The starting design was an 89-residue helical minibinder directed against a sigma-54 factor interaction domain-containing protein from the FCB group of bacteria.

Target sequence: MGAPDSVPFTTDPMVGESPAIRAIFDLIDRVATTPATVLITGESGTGKEVVARAIHHRSANTSSPFVSINCAGIPANLLEAELFGYEKDAFTEARISKKGLLELTEGGTAFLDEIGLMPLELQAKILSVLDTRTFRWLGGTKDIRANLRFVAATNEELEKAVATGRFRQDLFYRLKFVQISLPPLREGGG

Starting design: MSELKKYLKEKIKILKRNGVDTKEFEDALKKDLSLEELKELAQIMNMAFEEAVDERLNAGEDIEKLRKIGKEFSKVNYEFFKELDKEEQ

The two are predicted to dock like this:
């Protein structure tokens, strides 16, 4: 097969690709042409952001933004303000109105890294955005269309997080619309 | 196993109502499919659904109507994967 219509994540077929890596490239090619939410799982250092960028670059919007958002280590209210934006006076420190990252991602891809560590209160809001394709600024009343692709990544076993109440079960299954599981580095070589 | 196919048939009904050609999915469900093949089929249906919703939003269709359809489809998908996880135990 010499057709270039199924070009792997790299620009060339590579000697040494394992069957697992080839299956990942095939799924990337299939999902990239759709707006579907993708969950990427794998250990640290297995290339989750590289895969997210591959999905983005294989999409129809080659010049569109790719916005990376780390869900870990940020207080919930700050992450919320960063994602959704806010009106002036929506909270004590809101001196001016500001657009959020989701709005800045118009036409592109929002990469939600370490999704398993997203604060619970935000998980419900993200689920609503995934289901309705709309969101609002903090302190605002206008529905804003979320015209973007979500790609989420985690090195955490979300099943355990759901069982302990740290992650919402409904969000877990909504993220599993399309799942790409990356093999450990010890298995990725060919 | 029959519950998994039940949910996939429910997905097909929603897809048909929303203008998706489902012949390939219907033909696939007539076969004896493994759990992994059912999972893969469910994901392909999910991709088709997301594409159909996106196209209708871009065409200016009523957001509230599409929101209801989205919640309906997501509920069926939730039940499918919940049942799939039980079967894989």
């Amino acid at each position: 097969m010499g057709a270039p219509d199924s070009v792997p994540f790299t620009t060339d077929p590579m000697v040494g690709e394992s069957p697992a890596i080839r299956a990942i490239f095939d799924l990337i090619d299939r999902v990239a042409t759709t707006p579907a939410t993708v969950l990427i799982t794998g250990e640290s250092g297995t290339g989750k952001e590289v895969v997210a960028r591959a999905i983005h670059h294989r999409s129809a919007n080659t010049s569109s933004p790719f916005v990376s958002i780390n869900c870990a280590g940020i207080p919930a209210n700050l992450l919320e303000a960063e994602l959704f934006g806010y009106e002036k006076d929506a909270f004590t420190e809101a001196r001016i109105s500001k657009k959020g990252l989701l709005e800045l991602t118009e036409g592109g891809t929002a990469f939600l890294d370490e999704i398993g560590l997203m604060p619970l209160e935000l998980q419900a809001k993200i689920l609503s955005v995934l289901d309705t394709r709309t969101f609002r600024w903090l302190g605002g009343t206008k529905d804003i269309r979320a015209n973007l692709r979500f790609v989420a990544a985690t090195n955490e076993e979300l099943e355990k997080a759901v069982a302990t109440g740290r992650f919402r079960q409904d969000l877990f299954y909504r993220l599993k619309f399309v799942q790409i599981s990356l093999p450990p580095l010890r298995e990725g070589g060919g | 196993m029959s519950e998994l196919k039940k949910y996939l048939k429910e997905k097909i009904k929603i897809l048909k109502r929303n203008g998706v050609d489902t012949k390939e999915f219907e033909d696939a469900l007539k076969k004896d499919l493994s759990l992994e093949e059912l999972k893969e089929l469910a994901q392909i249906m999910n991709m088709a659904f997301e594409e159909a919703v996106d196209e209708r939003l871009n065409a200016g269709e009523d957001i509230e109507k599409l929101r209801k359809i989205g919640k309906e489809f997501s509920k069926v998908n939730y039940e499918f994967f919940k049942e799939l996880d039980k079967e894989e135990q």

All structures and binding effects described here came from computational prediction, not laboratory measurement.

The binder met the target with two helices. On helix 3, Met47 lay against target Arg30, Val31, Thr34 and Val178. Binder Glu50 packed on target Pro35, Ala36 and Phe177, hydrogen-bonded to the Thr37 backbone and formed salt bridges with Arg133 and Arg174. On helix 4, binder Phe73 and Asn77 touched target Phe177, while Tyr78, Phe81 and Lys82 gathered around target Tyr173. Each step was applied to the current lead, initially this design.

## Step 1: V53N/N58S

V53N/N58S seemed to leave predicted affinity about intact and was not carried forward. On helix 3, Val53 had only grazed target Arg133, and Asn53 only grazed target Asp131. Ser58 preserved the hydrogen bond from Asn58 to target Arg145, suggesting that a smaller polar side chain sufficed.

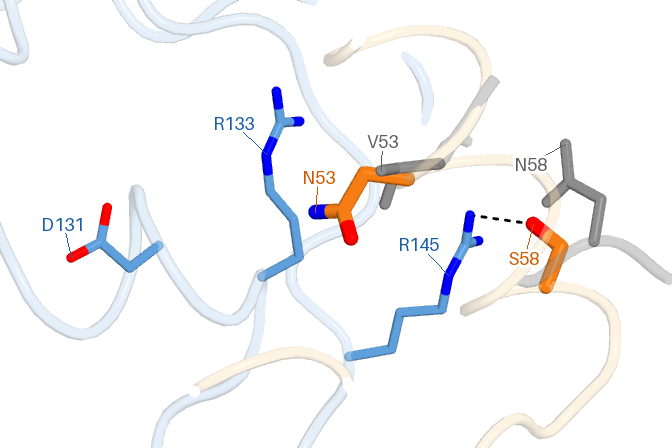
V53N/N58S near target Asp131, Arg133 and Arg145, with old side chains in gray, new ones in orange and target residues in blue. Here and below, any dashes link polar atoms that lie close in one sampled model; a bond that most other predictions lack is treated as absent in the text.

## Step 2: E50Q/Y78E

The E50Q/Y78E variant was predicted to bind about as strongly as the current lead, which stayed in place. Gln50 gave up both salt bridges and the contacts with target Thr37 and Phe177, but still packed on Pro35 and Ala36 and hydrogen-bonded to Arg174. Binder Glu78 retained the hydrogen bond to target Gln169 and packing on Tyr173. A charge at position 50 thus appeared dispensable in this pairing.

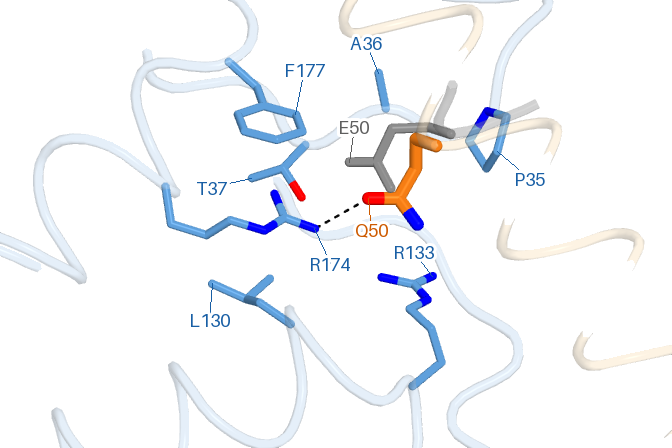
E50Q beside target Pro35, Ala36, Arg133 and Arg174.

## Step 3: R67L/N77W

R67L/N77W likely disfavored complex formation, according to the prediction, and was dropped. On helix 4, Leu67 touched target Thr132 as arginine had. Trp77 extended the contact with target Phe177 to Tyr173 and Lys176, adding a hydrogen bond to the Tyr173 backbone. These richer contacts did not explain the decline.

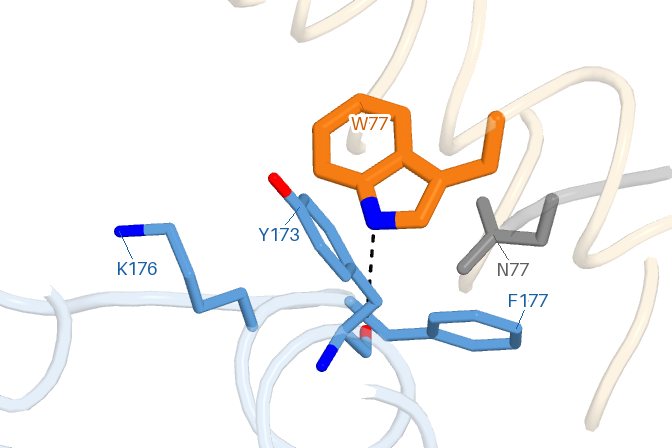
N77W with target Tyr173, Lys176 and Phe177.

## Step 4: L57F/D85T

L57F/D85T yielded a binder predicted to be roughly equivalent to the current lead and was not adopted. Phe57 on helix 3 added target Arg145 to leucine's packing on Arg133. Near the binder's C terminus, Thr85 lost aspartate's hydrogen bond to target Tyr173 and salt bridge with Lys176. Either gain and loss balanced, or neither mattered much.

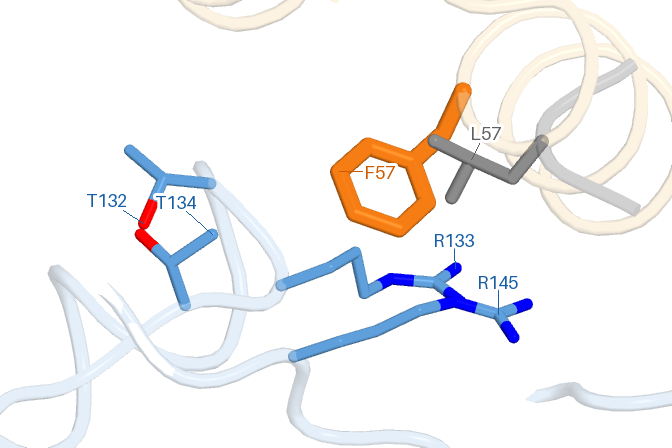
L57F with target Arg133 and Arg145.

## Step 5: N58F/Y78N

For the N58F/Y78N variant, the predicted strength of binding shrank, and the pair was discarded. Phe58 could not reproduce the hydrogen bond to target Arg145 and scarcely reached it. The short Asn78 kept packing on target Tyr173 but lost Gln169 and Asp170. Either loss could have been responsible.

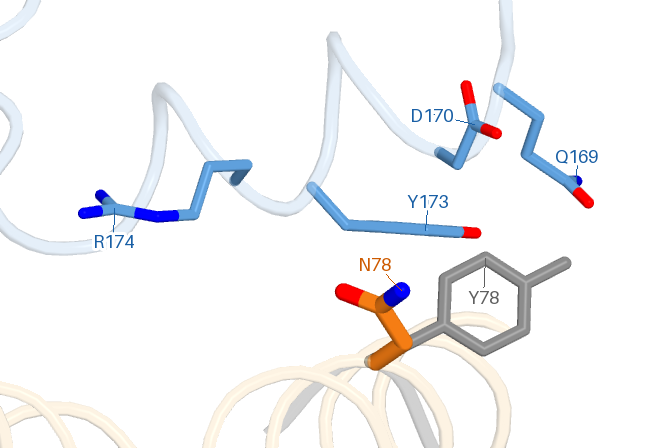
Y78N near target Gln169, Asp170 and Tyr173.

## Step 6: E50I/N58Y

Introduced into the binder, E50I/N58Y compromised the computed affinity and was not kept. Ile50 packed on target Pro35, Ala36 and Phe177 but offered no polar partner to Thr37, Arg133 or Arg174. Tyr58 replaced the hydrogen bond to target Arg145 with packing. Nonpolar contact was probably a poor exchange among these arginines.

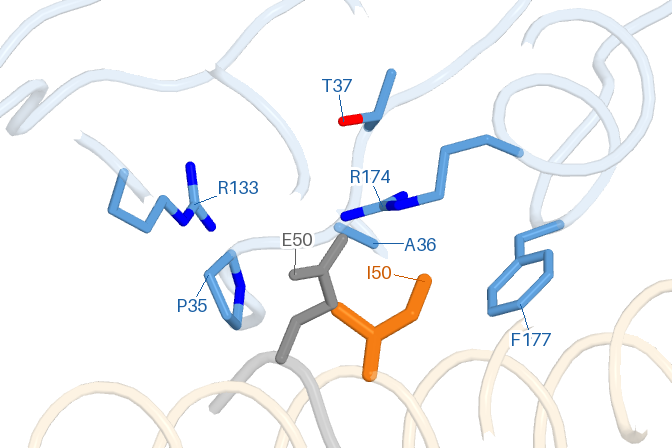
E50I among target Pro35, Ala36, Arg174 and Phe177.

## Step 7: M47W/E51D

M47W/E51D seemed to diminish predicted affinity sharply and was rejected. No reliable complex emerged, so the new contacts were unknown. The rigid tryptophan may not have fitted where flexible Met47 lay between target Arg30, Val31, Thr34 and Val178. Shortening binder Glu51, which rested on target Pro35, could also have contributed.

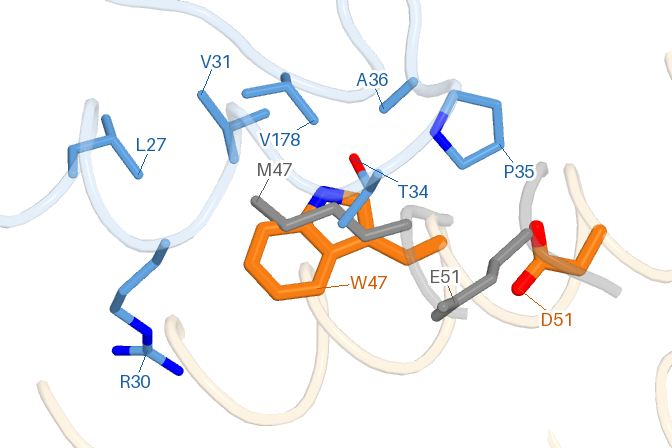
M47W/E51D with target Arg30, Val31, Thr34, Pro35 and Val178.

## Step 8: E50F/F81L

The E50F/F81L variant was predicted to bind far less strongly than the current lead and was set aside. The model could not place it with confidence. Phenylalanine put a bulky nonpolar ring where Glu50 had met two target arginines, and leucine removed the binder ring that had packed on target Tyr173. Both were plausible costs.

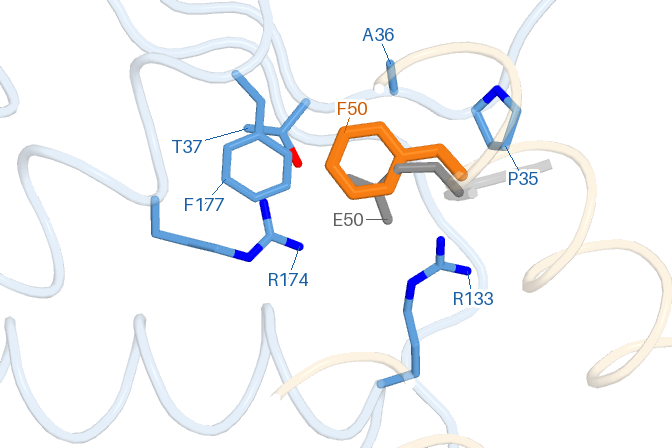
E50F with target Pro35, Arg133, Arg174 and Phe177.

## Step 9: E50K/D54H

E50K/D54H likely disfavored complex formation by a wide margin and was not retained. The modelled binding mode became uncertain. The pair removed two helix 3 carboxylates that had formed salt bridges with target Arg133, Arg145 and Arg174. Because neutral glutamine had been tolerated at position 50, repulsion of lysine or the loss of Asp54 offered a better explanation than the missing Glu50 charge alone.

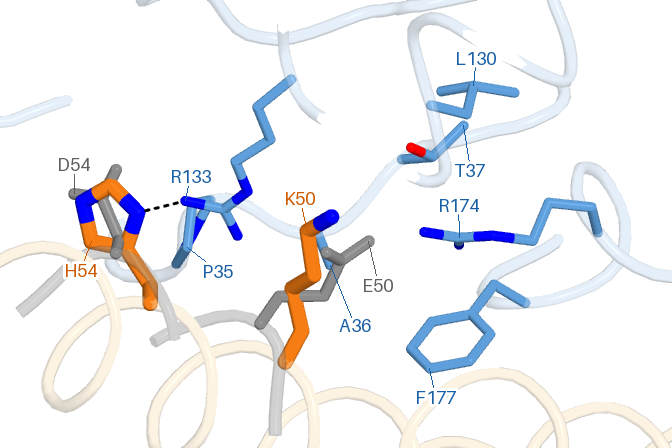
E50K/D54H near target Pro35, Arg133 and Arg174.

## Step 10: M47V/R67I

M47V/R67I yielded a much looser binder in the prediction and was dropped. The shorter Val47 reached only target Thr34, losing Arg30, Val31 and Val178, while Ile67 still touched target Thr132. The underfilled patch was the visible defect, although replacing binder Arg67 had also accompanied a decline in step 3.

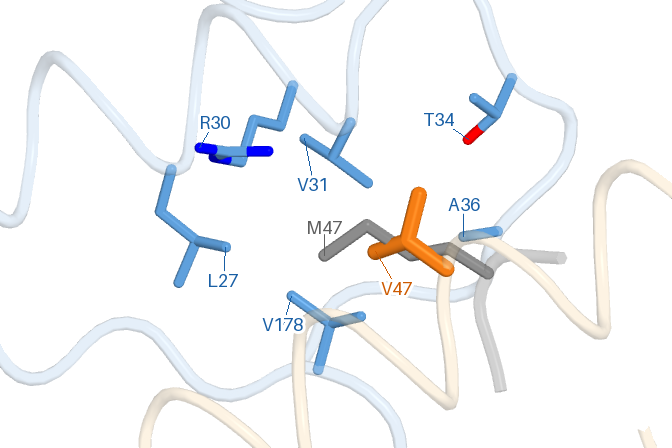
M47V with target Arg30, Val31, Thr34 and Val178.

## Step 11: E50M/F81I

For the E50M/F81I variant, the expected strength of binding fell, and the current lead stood. Met50 kept packing on target Ala36 and Phe177 but lost Pro35 and all of glutamate's polar contacts. Ile81 touched target Lys176 instead of Tyr173. Both the missing polar head and the missing ring may have counted.

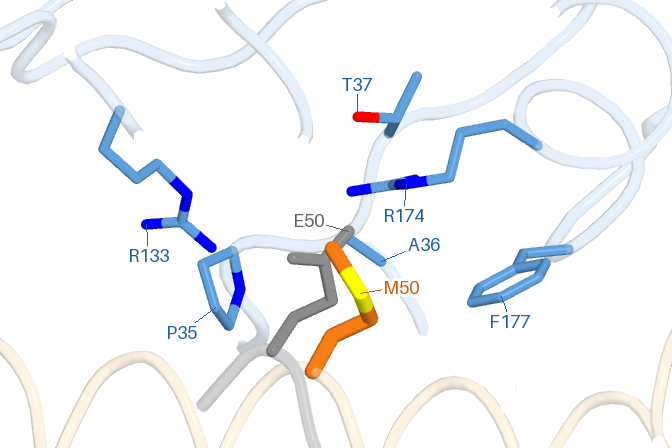
E50M near target Ala36, Arg174 and Phe177.

## Step 12: E50W/N77L

Introduced into the binder, E50W/N77L severely compromised predicted affinity and was discarded. No dependable docked structure was obtained. Tryptophan was probably too bulky for the site of Glu50, consistent with the phenylalanine result. Leucine also removed a binder amide beside target Phe177, and its share of the effect was unresolved.

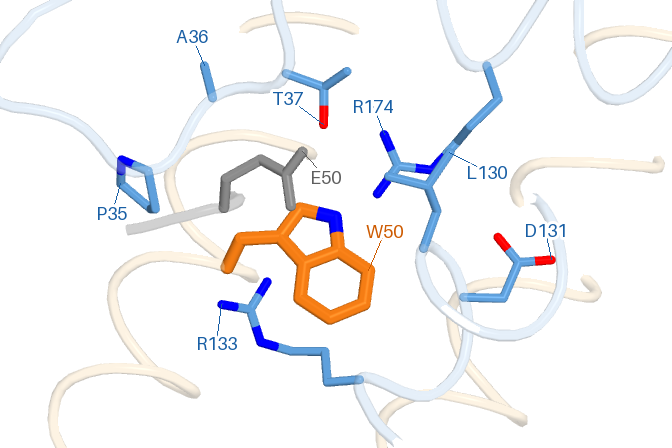
E50W with target Pro35, Ala36, Arg133 and Arg174.

## Step 13: G70N/F81H

G70N/F81H seemed to enhance predicted affinity greatly, and the variant became the current lead. Gly70 on helix 4 had made no lasting contact, whereas Asn70 packed on target Asp131 and hydrogen-bonded to its backbone. His81 kept a ring against target Tyr173 and also reached Lys176.

Elsewhere, binder Arg67 gained a hydrogen bond to target Ser128, and binder Lys71 a salt bridge with target Asp131. This polar network plausibly anchored helix 4, although neither substitution was tested alone.

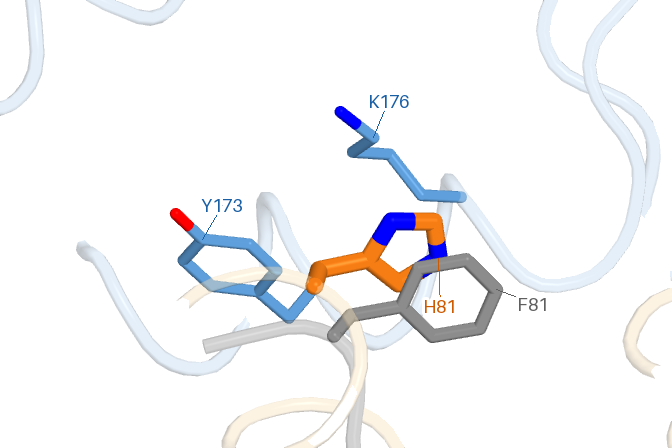
F81H with target Tyr173 and Lys176.

## Step 14: Q43E/I63M

The Q43E/I63M variant was predicted to bind less strongly than the current lead and was not adopted. Glu43 on helix 3 preserved the hydrogen bond to the target Gln179 backbone. On helix 4, Ile63 had touched target Thr132, Thr134 and Asp143, but Met63 kept only Thr134. Binder Glu50 gained a hydrogen bond to target Thr37, while binder Ile44 lost its packing on target Arg30 and binder Lys71 its salt bridge. These indirect losses may have explained the decline.

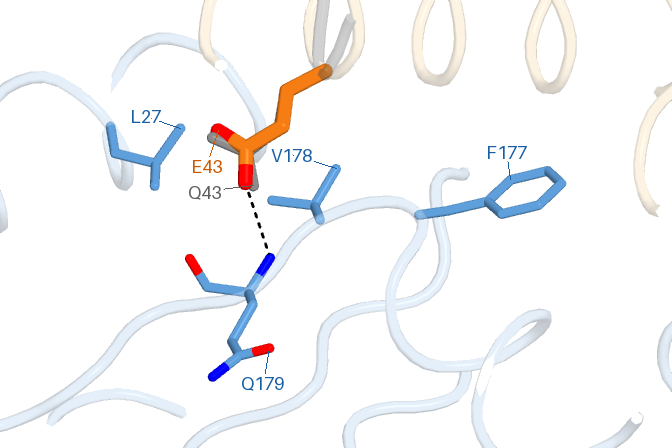
Q43E near target Val178 and Gln179.

## Step 15: I63P/Y78M

I63P/Y78M likely favored complex formation in the model, and this variant became the current lead. Pro63, like Met63, touched only target Thr134, so that reduced packing was unlikely to explain the previous decline. Met78 gave up tyrosine's hydrogen bond but still packed on target Gln169 and Tyr173.

Binder Arg67 gained packing and a backbone-to-backbone hydrogen bond with target Asp131, and binder Glu50 gained a hydrogen bond to target Thr37. Proline often suits the start of a helix and may have reseated helix 4, but its effect could not be separated from that of methionine.

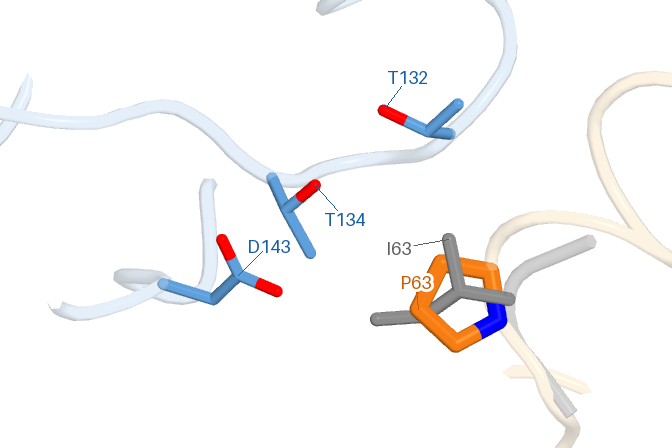
I63P with target Thr132, Thr134 and Asp143.

## Step 16: Q43N/I44E

Q43N/I44E yielded a binder with about the same computed affinity as the current lead and was not carried forward. The shorter Asn43 lost the hydrogen bond to target Gln179, while Glu44 replaced packing on target Arg30 with a salt bridge. Binder His81 gained a hydrogen bond to the target Lys176 backbone, and binder Met47 lost contact with target Val178. The changes may have offset one another.

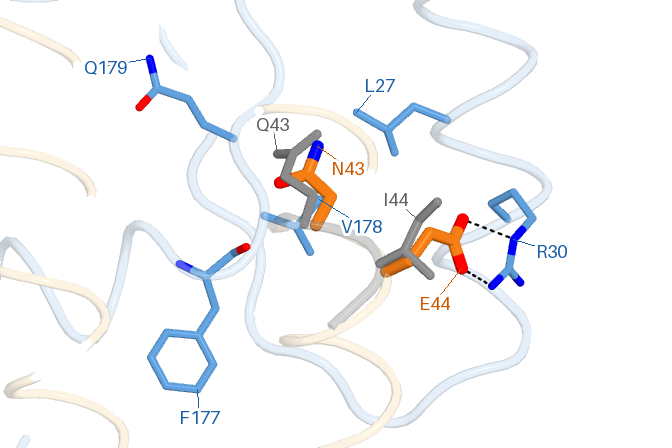
Q43N/I44E near target Leu27, Arg30 and Gln179.

## Step 17: A42S/S74I

For the A42S/S74I variant, the predicted strength of binding persisted at about the same level, and the current lead was kept. Neither residue at binder position 42 engaged the target steadily. Ile74 extended serine's contact with target Phe177 to Asp170, Tyr173 and Arg174, and binder Pro63 gained target Thr132. However, the hydrogen bonds newly gained by Glu50 and Arg67 in step 15 disappeared, possibly cancelling the added packing.

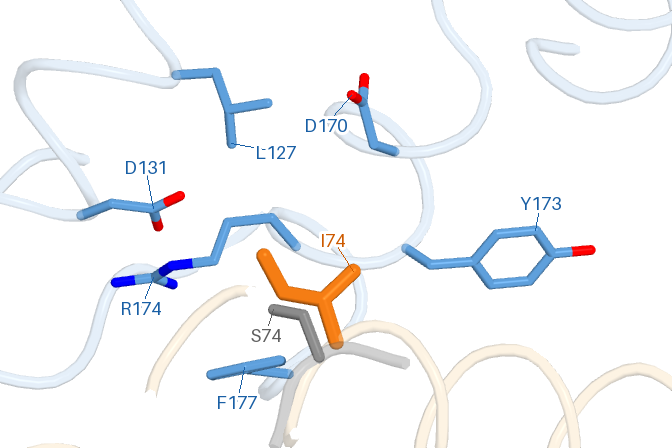
S74I among target Asp170, Tyr173, Arg174 and Phe177.

## The final design and the target's preferences

The best design was that of step 15, carrying I63P/G70N/Y78M/F81H. It was predicted to bind far better than the starting design, with a confidently modelled interface.

Final design: MSELKKYLKEKIKILKRNGVDTKEFEDALKKDLSLEELKELAQIMNMAFEEAVDERLNAGEDPEKLRKINKEFSKVNMEFHKELDKEEQ

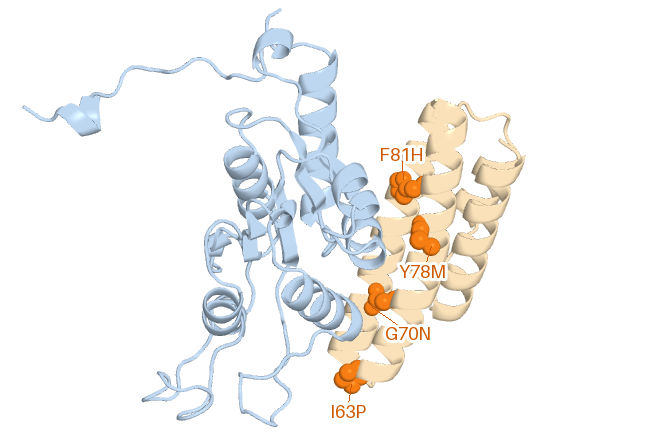
The final complex, with the target in pale blue, the binder in pale orange and side chains that differ from the start as orange spheres.

Because substitutions came in pairs, preferences at single positions remained inferences. On helix 3, the predictions favored methionine at position 47, long and flexible enough to span target Arg30, Val31, Thr34 and Val178. Position 50 suited glutamate or glutamine, which could both pack on target Pro35 and engage Arg174. Position 58 suited a small hydrogen-bonding partner for target Arg145.

On helix 4, they favored a polar cluster of Arg67, Asn70 and Lys71 around target Ser128 and Asp131, preceded by Pro63. Binder Phe73 and Asn77 helped cover target Phe177. Position 78 did best with a side chain that reached both target Gln169 and Tyr173, and position 81 with a ring against Tyr173, as histidine provided.

The predictions argued against tryptophan or valine at position 47, nonpolar or positive residues at 50, aromatics at 58, aliphatic residues at 67 and 81, and large hydrophobic residues at 77. They gave no reliable reward for extra packing alone.